# Side-chain swaps in a minibinder against a putative viral structural protein

The target is a putative structural protein from a viral metagenome, possibly a single domain of it.

Target sequence: MATYNSTVGDTALAYTDSHKAYVVKESITLQTEATALTTAGYFAAGDILQVFDIPANTFVLAAGLIPTVAEGTTLTYDLGDGTTADGFVDGLSGNATTAAHSQVAEAYSCDAALGKVYTATDTLDLKIVTMGAQVSHAAVVTVWMVCFDLN

Starting minibinder: SKEEMKKEAKKAKKMLKFLYKLSEDYLKNTPEGKKYKKELDKLEKEIEKVEKEGKNPIKILLKALFIGTIAVVEQPNAENDLDKFAEFLKKLN

The predicted pose of the binder on its target:
Amino acid sequence: MATYNSTVGDTALAYTDSHKAYVVKESITLQTEATALTTAGYFAAGDILQVFDIPANTFVLAAGLIPTVAEGTTLTYDLGDGTTADGFVDGLSGNATTAAHSQVAEAYSCDAALGKVYTATDTLDLKIVTMGAQVSHAAVVTVWMVCFDLN
Amino acid sequence: SKEEMKKEAKKAKKMLKFLYKLSEDYLKNTPEGKKYKKELDKLEKEIEKVEKEGKNPIKILLKALFIGTIAVVEQPNAENDLDKFAEFLKKLN
């Protein structure tokens, strides 16, 4: 199990005005990330990809995953943060193109179904929960969050 | 100030109108969307009242943002529509 910082996620914008809503969205091509970040050239079950920085004093109202290319074999995702790996999306198949978000798929153990307030910095994390025996990835998944700046 | 709160209420109204427009097909034509449309209609009335009174619209804005986000991401064009929403929010703010 390893934690990686995604190559696309550092686009979290410096928002200057308080009480602003914004959307952060990026497409993750799993193989591109795996090639860039792992020695093996593919992810293992339990690996975490930190996709977006979540600034302090941010309300993440919702977050979700849109698989755009299926893996072709066993793959499941969690979407969460450094505290709760499945706080927004729990166990979405990466071997299909059905999307999920925190307001639809929700069996949460906490208040993430109604959004989450971050008083300190964190990350929006994509976790590879299960995999088959693959040594490369066809999967592409879009990760998004809708945020409100509380500053 | 009451003037700042009225400005924020006008932003919430603009956001609500944009989300209606962006999600019109979903809101009119699906059972889930019809439920959300009822909620958005209630929020529109609440925004008008809060604007008139100069009260803080933040709770209504957050609810509208919530429901509007669901309406956007439940549609087949969610990726493209999220981009449109992101651009709208940049202009609104």
């Amino acid at each position: 199990m390893a934690t990686y910082n995604s190559t696309v996620g550092d686009t979290a914008l410096a928002y200057t005005d308080s009480h602003k809503a914004y959307v952060v969205k990026e497409s993750i091509t799993l193989q591109t990330e795996a090639t860039a970040l792992t020695t093996a050239g593919y992810f293992a079950a339990g690996d975490i990809l930190q996709v977006f920085d979540i600034p302090a004093n941010t309300f993440v109202l919702a977050a979700g995953l849109i698989p755009t290319v299926a893996e072709g074999t066993t793959l499941t995702y969690d979407l969460g943060d450094g505290t709760t790996a499945d706080g927004f999306v729990d166990g979405l198949s990466g071997n299909a193109t059905t999307a999920a978000h925190s307001q639809v798929a929700e069996a949460y153990s906490c208040d993430a179904a109604l959004g989450k307030v971050y008083t300190a910095t964190d990350t929006l994390d994509l976790k590879i929960v299960t995999m088959g025996a693959q040594v490369s990835h066809a999967a592409v998944v879009t990760v998004w969050m809708v945020c409100f700046d509380l500053n | 100030s009451k003037e700042e709160m009225k400005k924020e209420a006008k932003k919430a109204k603009k956001m609500l109108k944009f989300l209606y427009k962006l999600s019109e097909d979903y809101l009119k034509n699906t059972p889930e969307g019809k439920k959300y449309k009822k909620e958005l209609d209630k929020l529109e009335k609440e925004i008008e009242k809060v604007e008139k009174e100069g009260k803080n619209p933040i709770k209504i804005l957050l609810k509208a943002l919530f429901i509007g986000t669901i309406a956007v991401v439940e549609q087949p064009n969610a990726e493209n529509d999220l981009d449109k929403f992101a651009e709208f929010l940049k202009k609104l703010n």

Every structure and outcome here reflects a computer prediction, not a laboratory measurement.

## Step 1: A86T and L89M

With A86T and L89M in helix 4, the binder scored far below the starting design. A86 had rested against target V23, and L89 against target A21 and Y22. Threonine only grazed V23, while methionine left Y22 and brushed Y15 and A21. This patch may need a close fit that branched threonine or flexible methionine failed to provide.

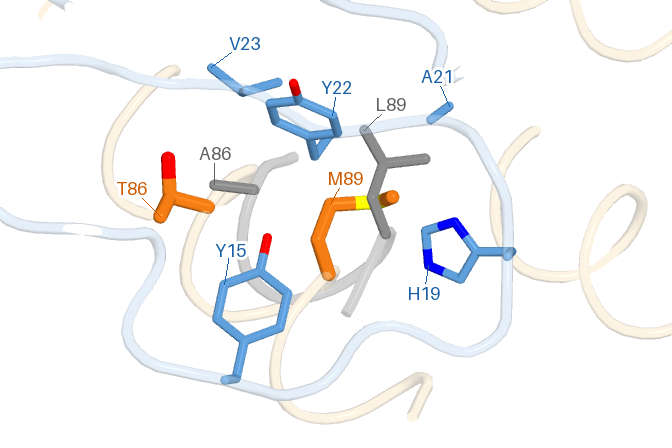
L89M and A86T near target A21, Y22 and V23, with old side chains gray, new ones orange and target residues blue. Dashes in these pictures mark polar contacts in a single prediction; the description keeps to bonds found in a majority of the models.

## Step 2: F66L, A78V and L82M

Swapping in F66L, A78V and L82M was predicted to diminish binding. In helix 3, leucine kept phenylalanine's contacts with target L61, Q103 and L114. In helix 4, V78 pressed closer to target I66, and M82 added target V23 to K25 and W144. Binder D83 stopped leaning on K25, but the contacts otherwise explained little.

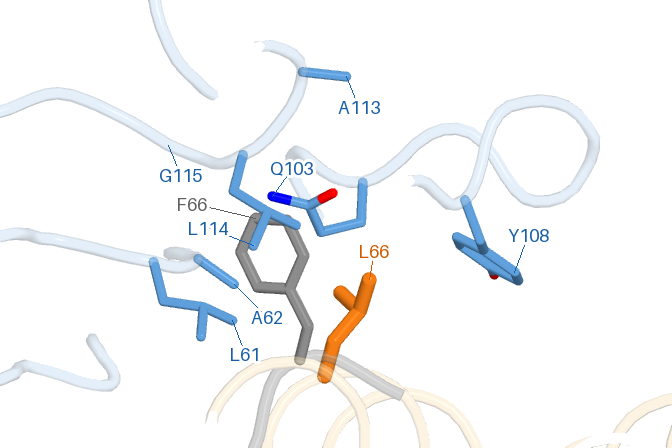
F66L beside target L61, Q103 and L114.

## Step 3: A78L and A86K

A78L with A86K was predicted to destabilize the complex severely. The binder could not be placed reliably. The alanines had sat near target I66 and V23, respectively, so larger side chains may have crowded the interface.

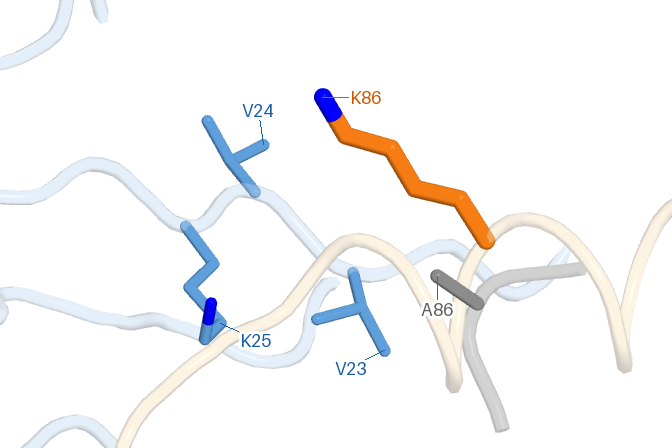
A86K, laid onto the earlier pose, near target V23 and K25.

## Step 4: L89Q and N93E

The pair L89Q and N93E scored far below the starting design. Glutamine still reached target A21 and Y22, but put a polar amide where leucine had been. Terminal N93 had hydrogen-bonded to the backbone of A21, whereas glutamate merely skimmed target K20. Binder L65 and A86 also slipped off target V146 and V23, suggesting wider loosening.

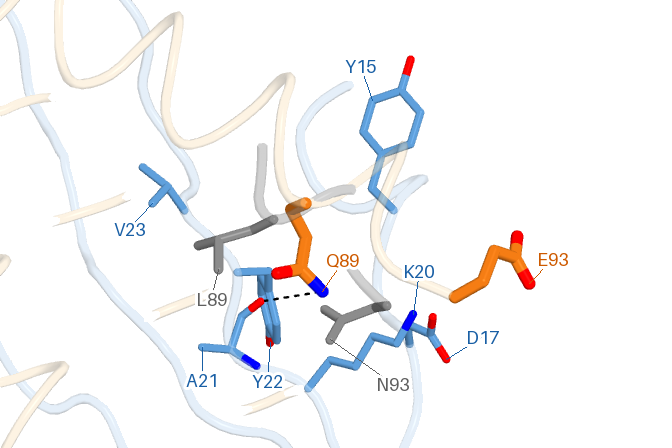
L89Q and N93E beside target K20, A21 and Y22.

## Step 5: E79W, L89R and N93V

Together, E79W, L89R and N93V were predicted to diminish binding sharply. No trustworthy placement emerged. Tryptophan removed the carboxylate that had hydrogen-bonded to target T142, arginine brought charge to the A21 and Y22 patch, and valine lacked asparagine's side-chain amide. Any of these could have hurt.

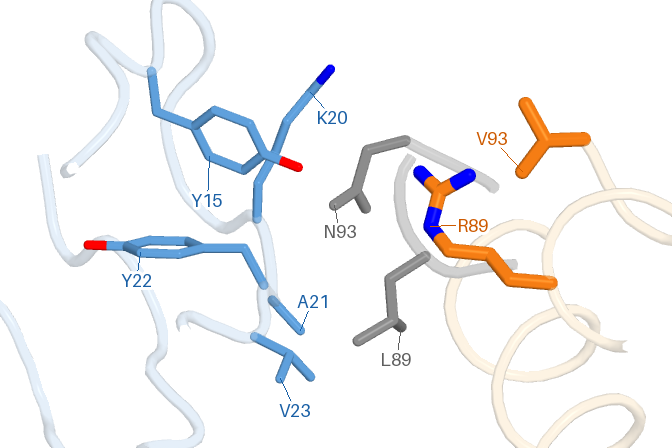
L89R and N93V, laid onto the earlier pose, near target A21 and Y22.

## Step 6: L62M, E79I and L82Y

A large destabilization was predicted for L62M, E79I and L82Y. The binder's position again became uncertain. L62 had contacted target F59 and F148, E79 had met K25 and T142, and L82 had nestled against K25 and W144. Isoleucine's side chain cannot hydrogen-bond, and tyrosine may have been too bulky.

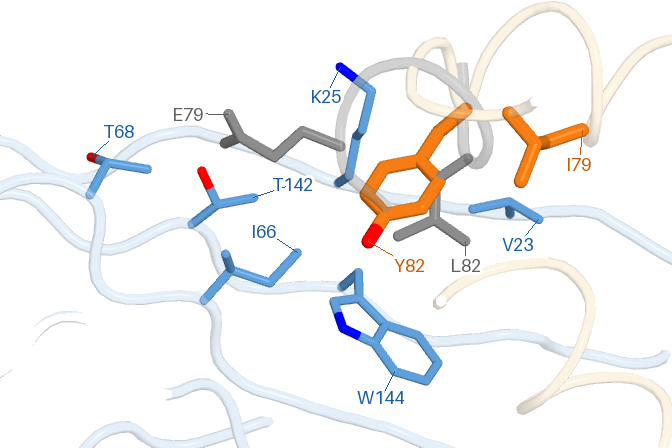
L82Y and E79I near target K25, T142 and W144.

## Step 7: F66R and A71T

F66R and A71T, both in helix 3, were predicted to boost binding, and this design became the current lead. Arginine gave up target L114 but stayed against L61 and Q103, adding a hydrogen bond to Q103. Its long stem and polar tip plausibly suited this mixed surface. Position 71 had no lasting target contact either way, while binder E39 gained target Y108. Neither swap was tested alone.

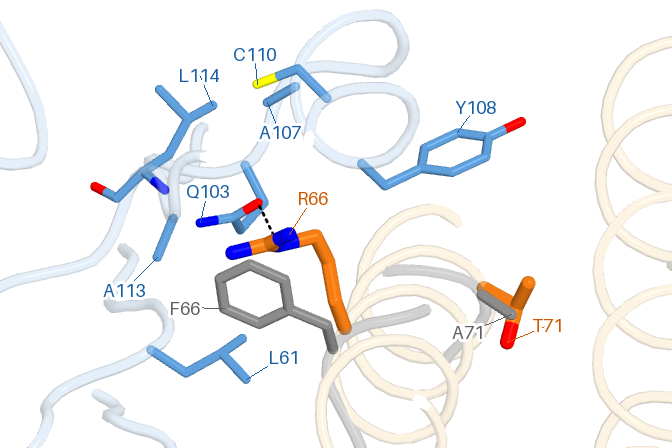
F66R and A71T, with target L61, Q103 and L114.

## Step 8: K35A, E39I and K63Y

Adding K35A, E39I and K63Y put the design far below the current lead. In helix 2, K35 had lightly met target A105 and Y108, and E39 had leaned on Y108. K63, in helix 3, had skirted target D111. None of the replacements held a contact, and the binder shifted, so these peripheral charges may have helped orient it.

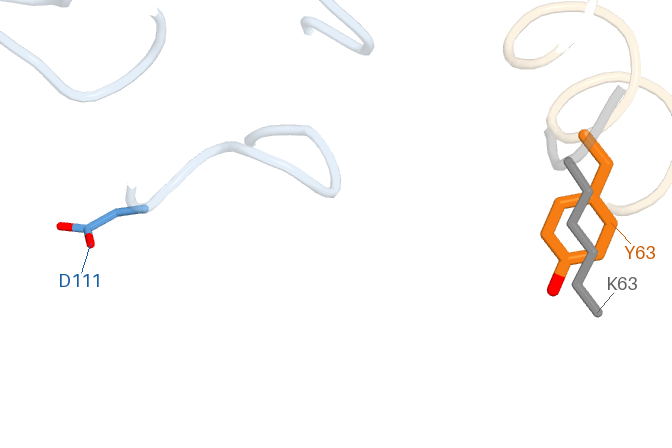
K63Y near target D111.

## Step 9: R66H, I70L and E79P

R66H, I70L and E79P were predicted to destabilize the complex. Histidine kept the hydrogen bond to target Q103 and added C110, while L70 preserved isoleucine's contact with Q103. P79 stayed against target I66 and hydrogen-bonded through its backbone to K25, but lost T142. That loss, or proline's strain on helix 4, may have contributed. Binder E39 also left target Y108.

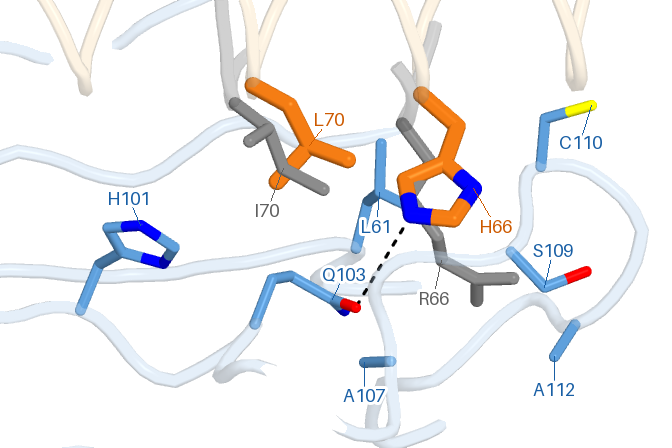
R66H and I70L near target L61, Q103 and C110.

## Step 10: L65F, E74D and D83E

Binding was predicted to diminish greatly with L65F, E74D and D83E. D74 retained the hydrogen bond to target H101, and E83 the salt bridge to target K25. Phenylalanine kept target L61 and V146 but traded A21 for F148. The binder moved, its T69 losing V146 and its E39 losing Y108, perhaps because the ring needed more room.

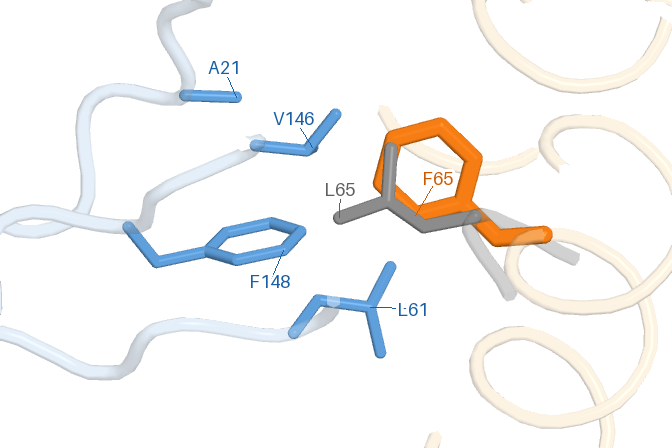
L65F among target A21, L61, V146 and F148.

## Step 11: A12L and I60L

A12L in helix 1 and I60L in helix 3 scored about level with the current lead, which was kept. Neither position engaged the target steadily before or after. Binder E39, L62 and L65 lost target Y108, F148 and V146, respectively, at no apparent cost.

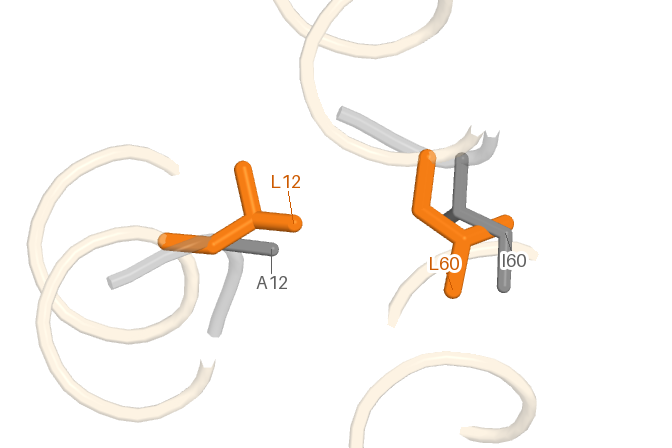
A12L and I60L, with no target residue close enough to draw.

## Step 12: A9V, T69I and E74K

The design carrying A9V, T69I and E74K scored above the current lead and replaced it. In helix 3, isoleucine kept threonine's contacts with target W144 and V146, probably matching their nonpolar surfaces better. K74 gave up the hydrogen bond to target H101, and position 9 stayed off the interface.

The binder also repositioned. Its M15 gained target A21 and F148, and its L62 gained target L61. Binder I58 and L61 left F148, and E39 left Y108. The gain could not be assigned to one swap.

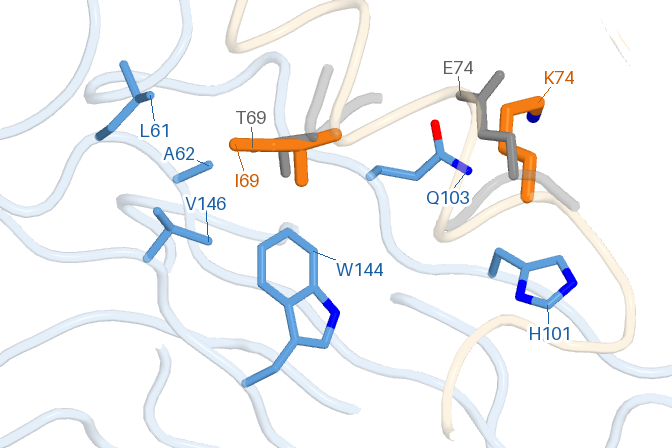
T69I and E74K near target H101, W144 and V146.

## Step 13: K63F and L65A

K63F and L65A were predicted to destabilize the complex markedly. Position 63 moved from target L114 to A107 and Y108. L65 had only brushed target L61 and F148, and alanine brushed L61 alone. Binder M15 lost A21 and F148, and L62 lost target L61, suggesting that leucine 65 may have supported its neighbors.

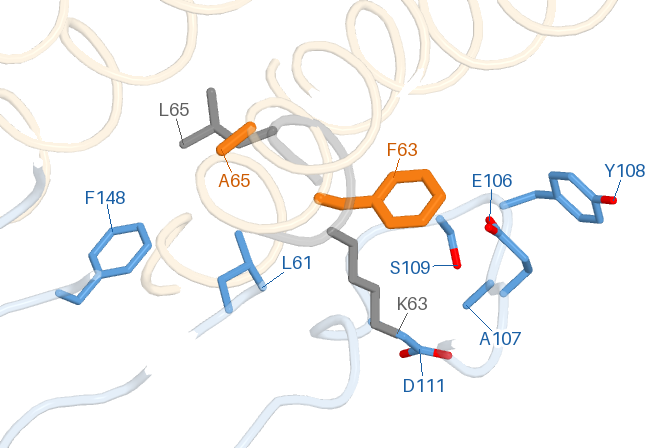
K63F and L65A near target L61, A107, Y108 and F148.

## Step 14: K59H, L62V and R66H

Three helix 3 swaps, K59H, L62V and R66H, scored far below the current lead. R66 had by now formed a salt bridge with target D111 and hydrogen bonds to the backbone of S109 and C110. Shorter, mostly neutral histidine made none of these, a likely cost. V62 exchanged target F59 and L61 for F148, and H59 lost lysine's faint touch on L114. The binder shifted, dislodging its M15 and K63.

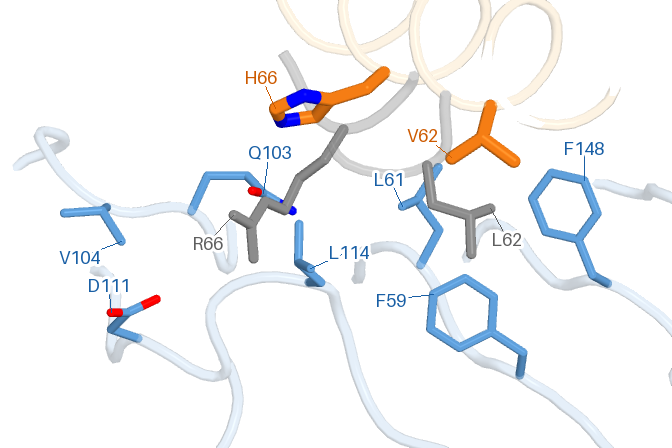
R66H and L62V near target F59, L61, D111 and F148.

## Step 15: K59V and E79R

K59V with E79R was predicted to diminish binding steeply. Arginine exchanged the hydrogen bond to target T142 for one to S27 and brought positive charge near target K25, probably causing repulsion. V59 lost touch with target L114, and binder R66 lost its bonds to the target backbone.

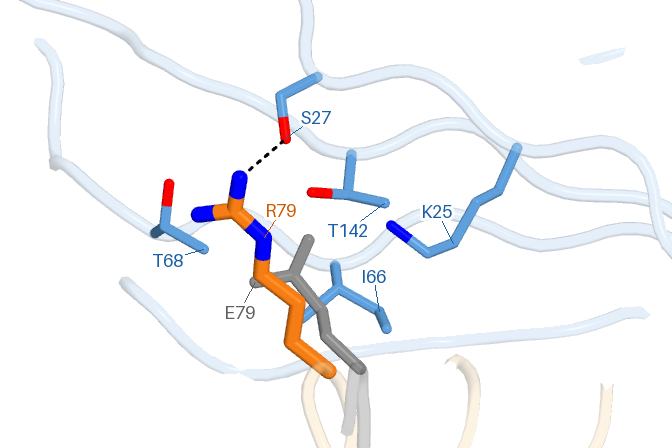
E79R near target K25, S27 and T142.

## Step 16: E8Q and L65I

Though chemically modest, E8Q and L65I scored far below the current lead. In helix 1, glutamine lost glutamate's contact with target H19. I65 sat more firmly against target L61, yet binder M15 and K63 lost their partners. As with phenylalanine and alanine, a different shape at 65 may have disturbed the surrounding fit.

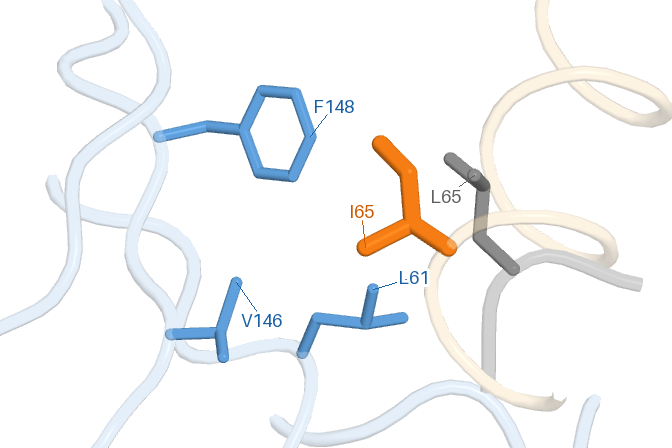
L65I beside target L61, V146 and F148.

## Step 17: E79H and L82F

The complex was predicted to be strongly destabilized by E79H and L82F. No dependable arrangement was found. Histidine removed the acid beside target T142, and phenylalanine, like tyrosine earlier, may have overfilled the space by target K25 and W144.

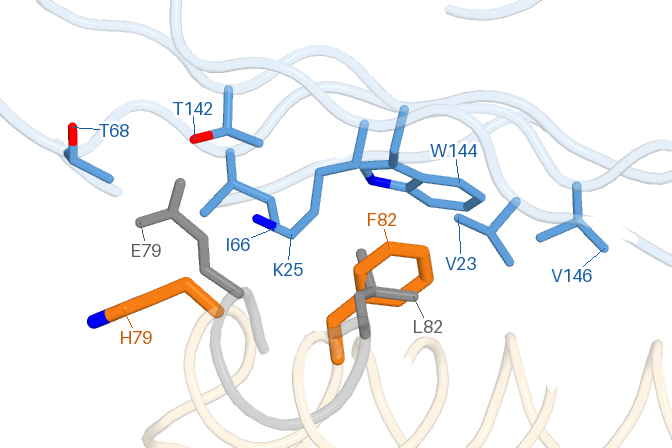
L82F and E79H near target K25, T142 and W144.

## Step 18: A78R and E79D

A78R and E79D were predicted to diminish binding heavily. The binder's placement was left unresolved. Aspartate kept the charge but may have fallen short of target T142, while arginine may have crowded target I66.

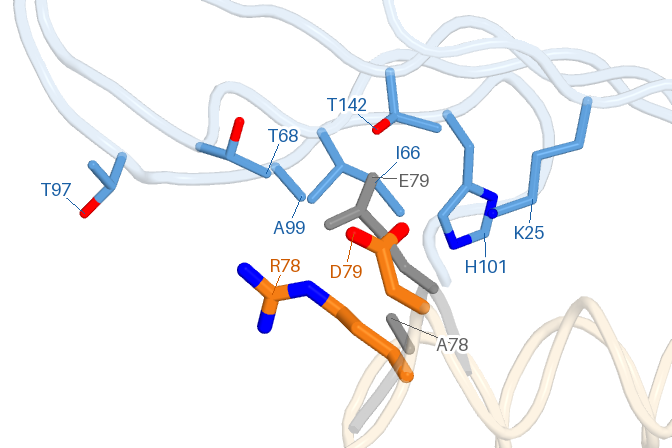
E79D and A78R near target K25, I66 and T142.

## The resulting design

The best design came from step 12 and carried A9V, F66R, T69I, A71T and E74K. It scored far above the start, with a confidently predicted interface.

Final sequence: SKEEMKKEVKKAKKMLKFLYKLSEDYLKNTPEGKKYKKELDKLEKEIEKVEKEGKNPIKILLKALRIGIITVVKQPNAENDLDKFAEFLKKLN

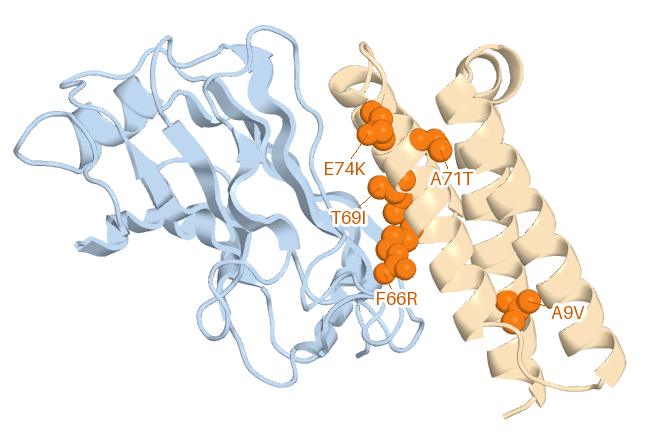
The final complex, with the target pale blue, the binder pale orange and changed side chains as orange spheres.

## What this target wants

The predictions favor nonpolar side chains from helices 3 and 4 across the target's strands: L62 against F59 and L61, I69 and V73 against W144, L82 against K25 and W144, F85 and small A86 against V23, and L89 against A21 and Y22. M15 from helix 1 covers target A21 and F148.

Around this core, they favor well-placed polar groups: R66 at the target's S109 to D111 loop, E79 at T142, D83 at K25 and N93 at the backbone of A21.

Because swaps always came in groups, the cautions are inferences. The predictions argue against replacing binder E79, L65 or L89, enlarging A78 or A86, putting aromatic rings at 63 or 82, and bringing positive charge close to target K25.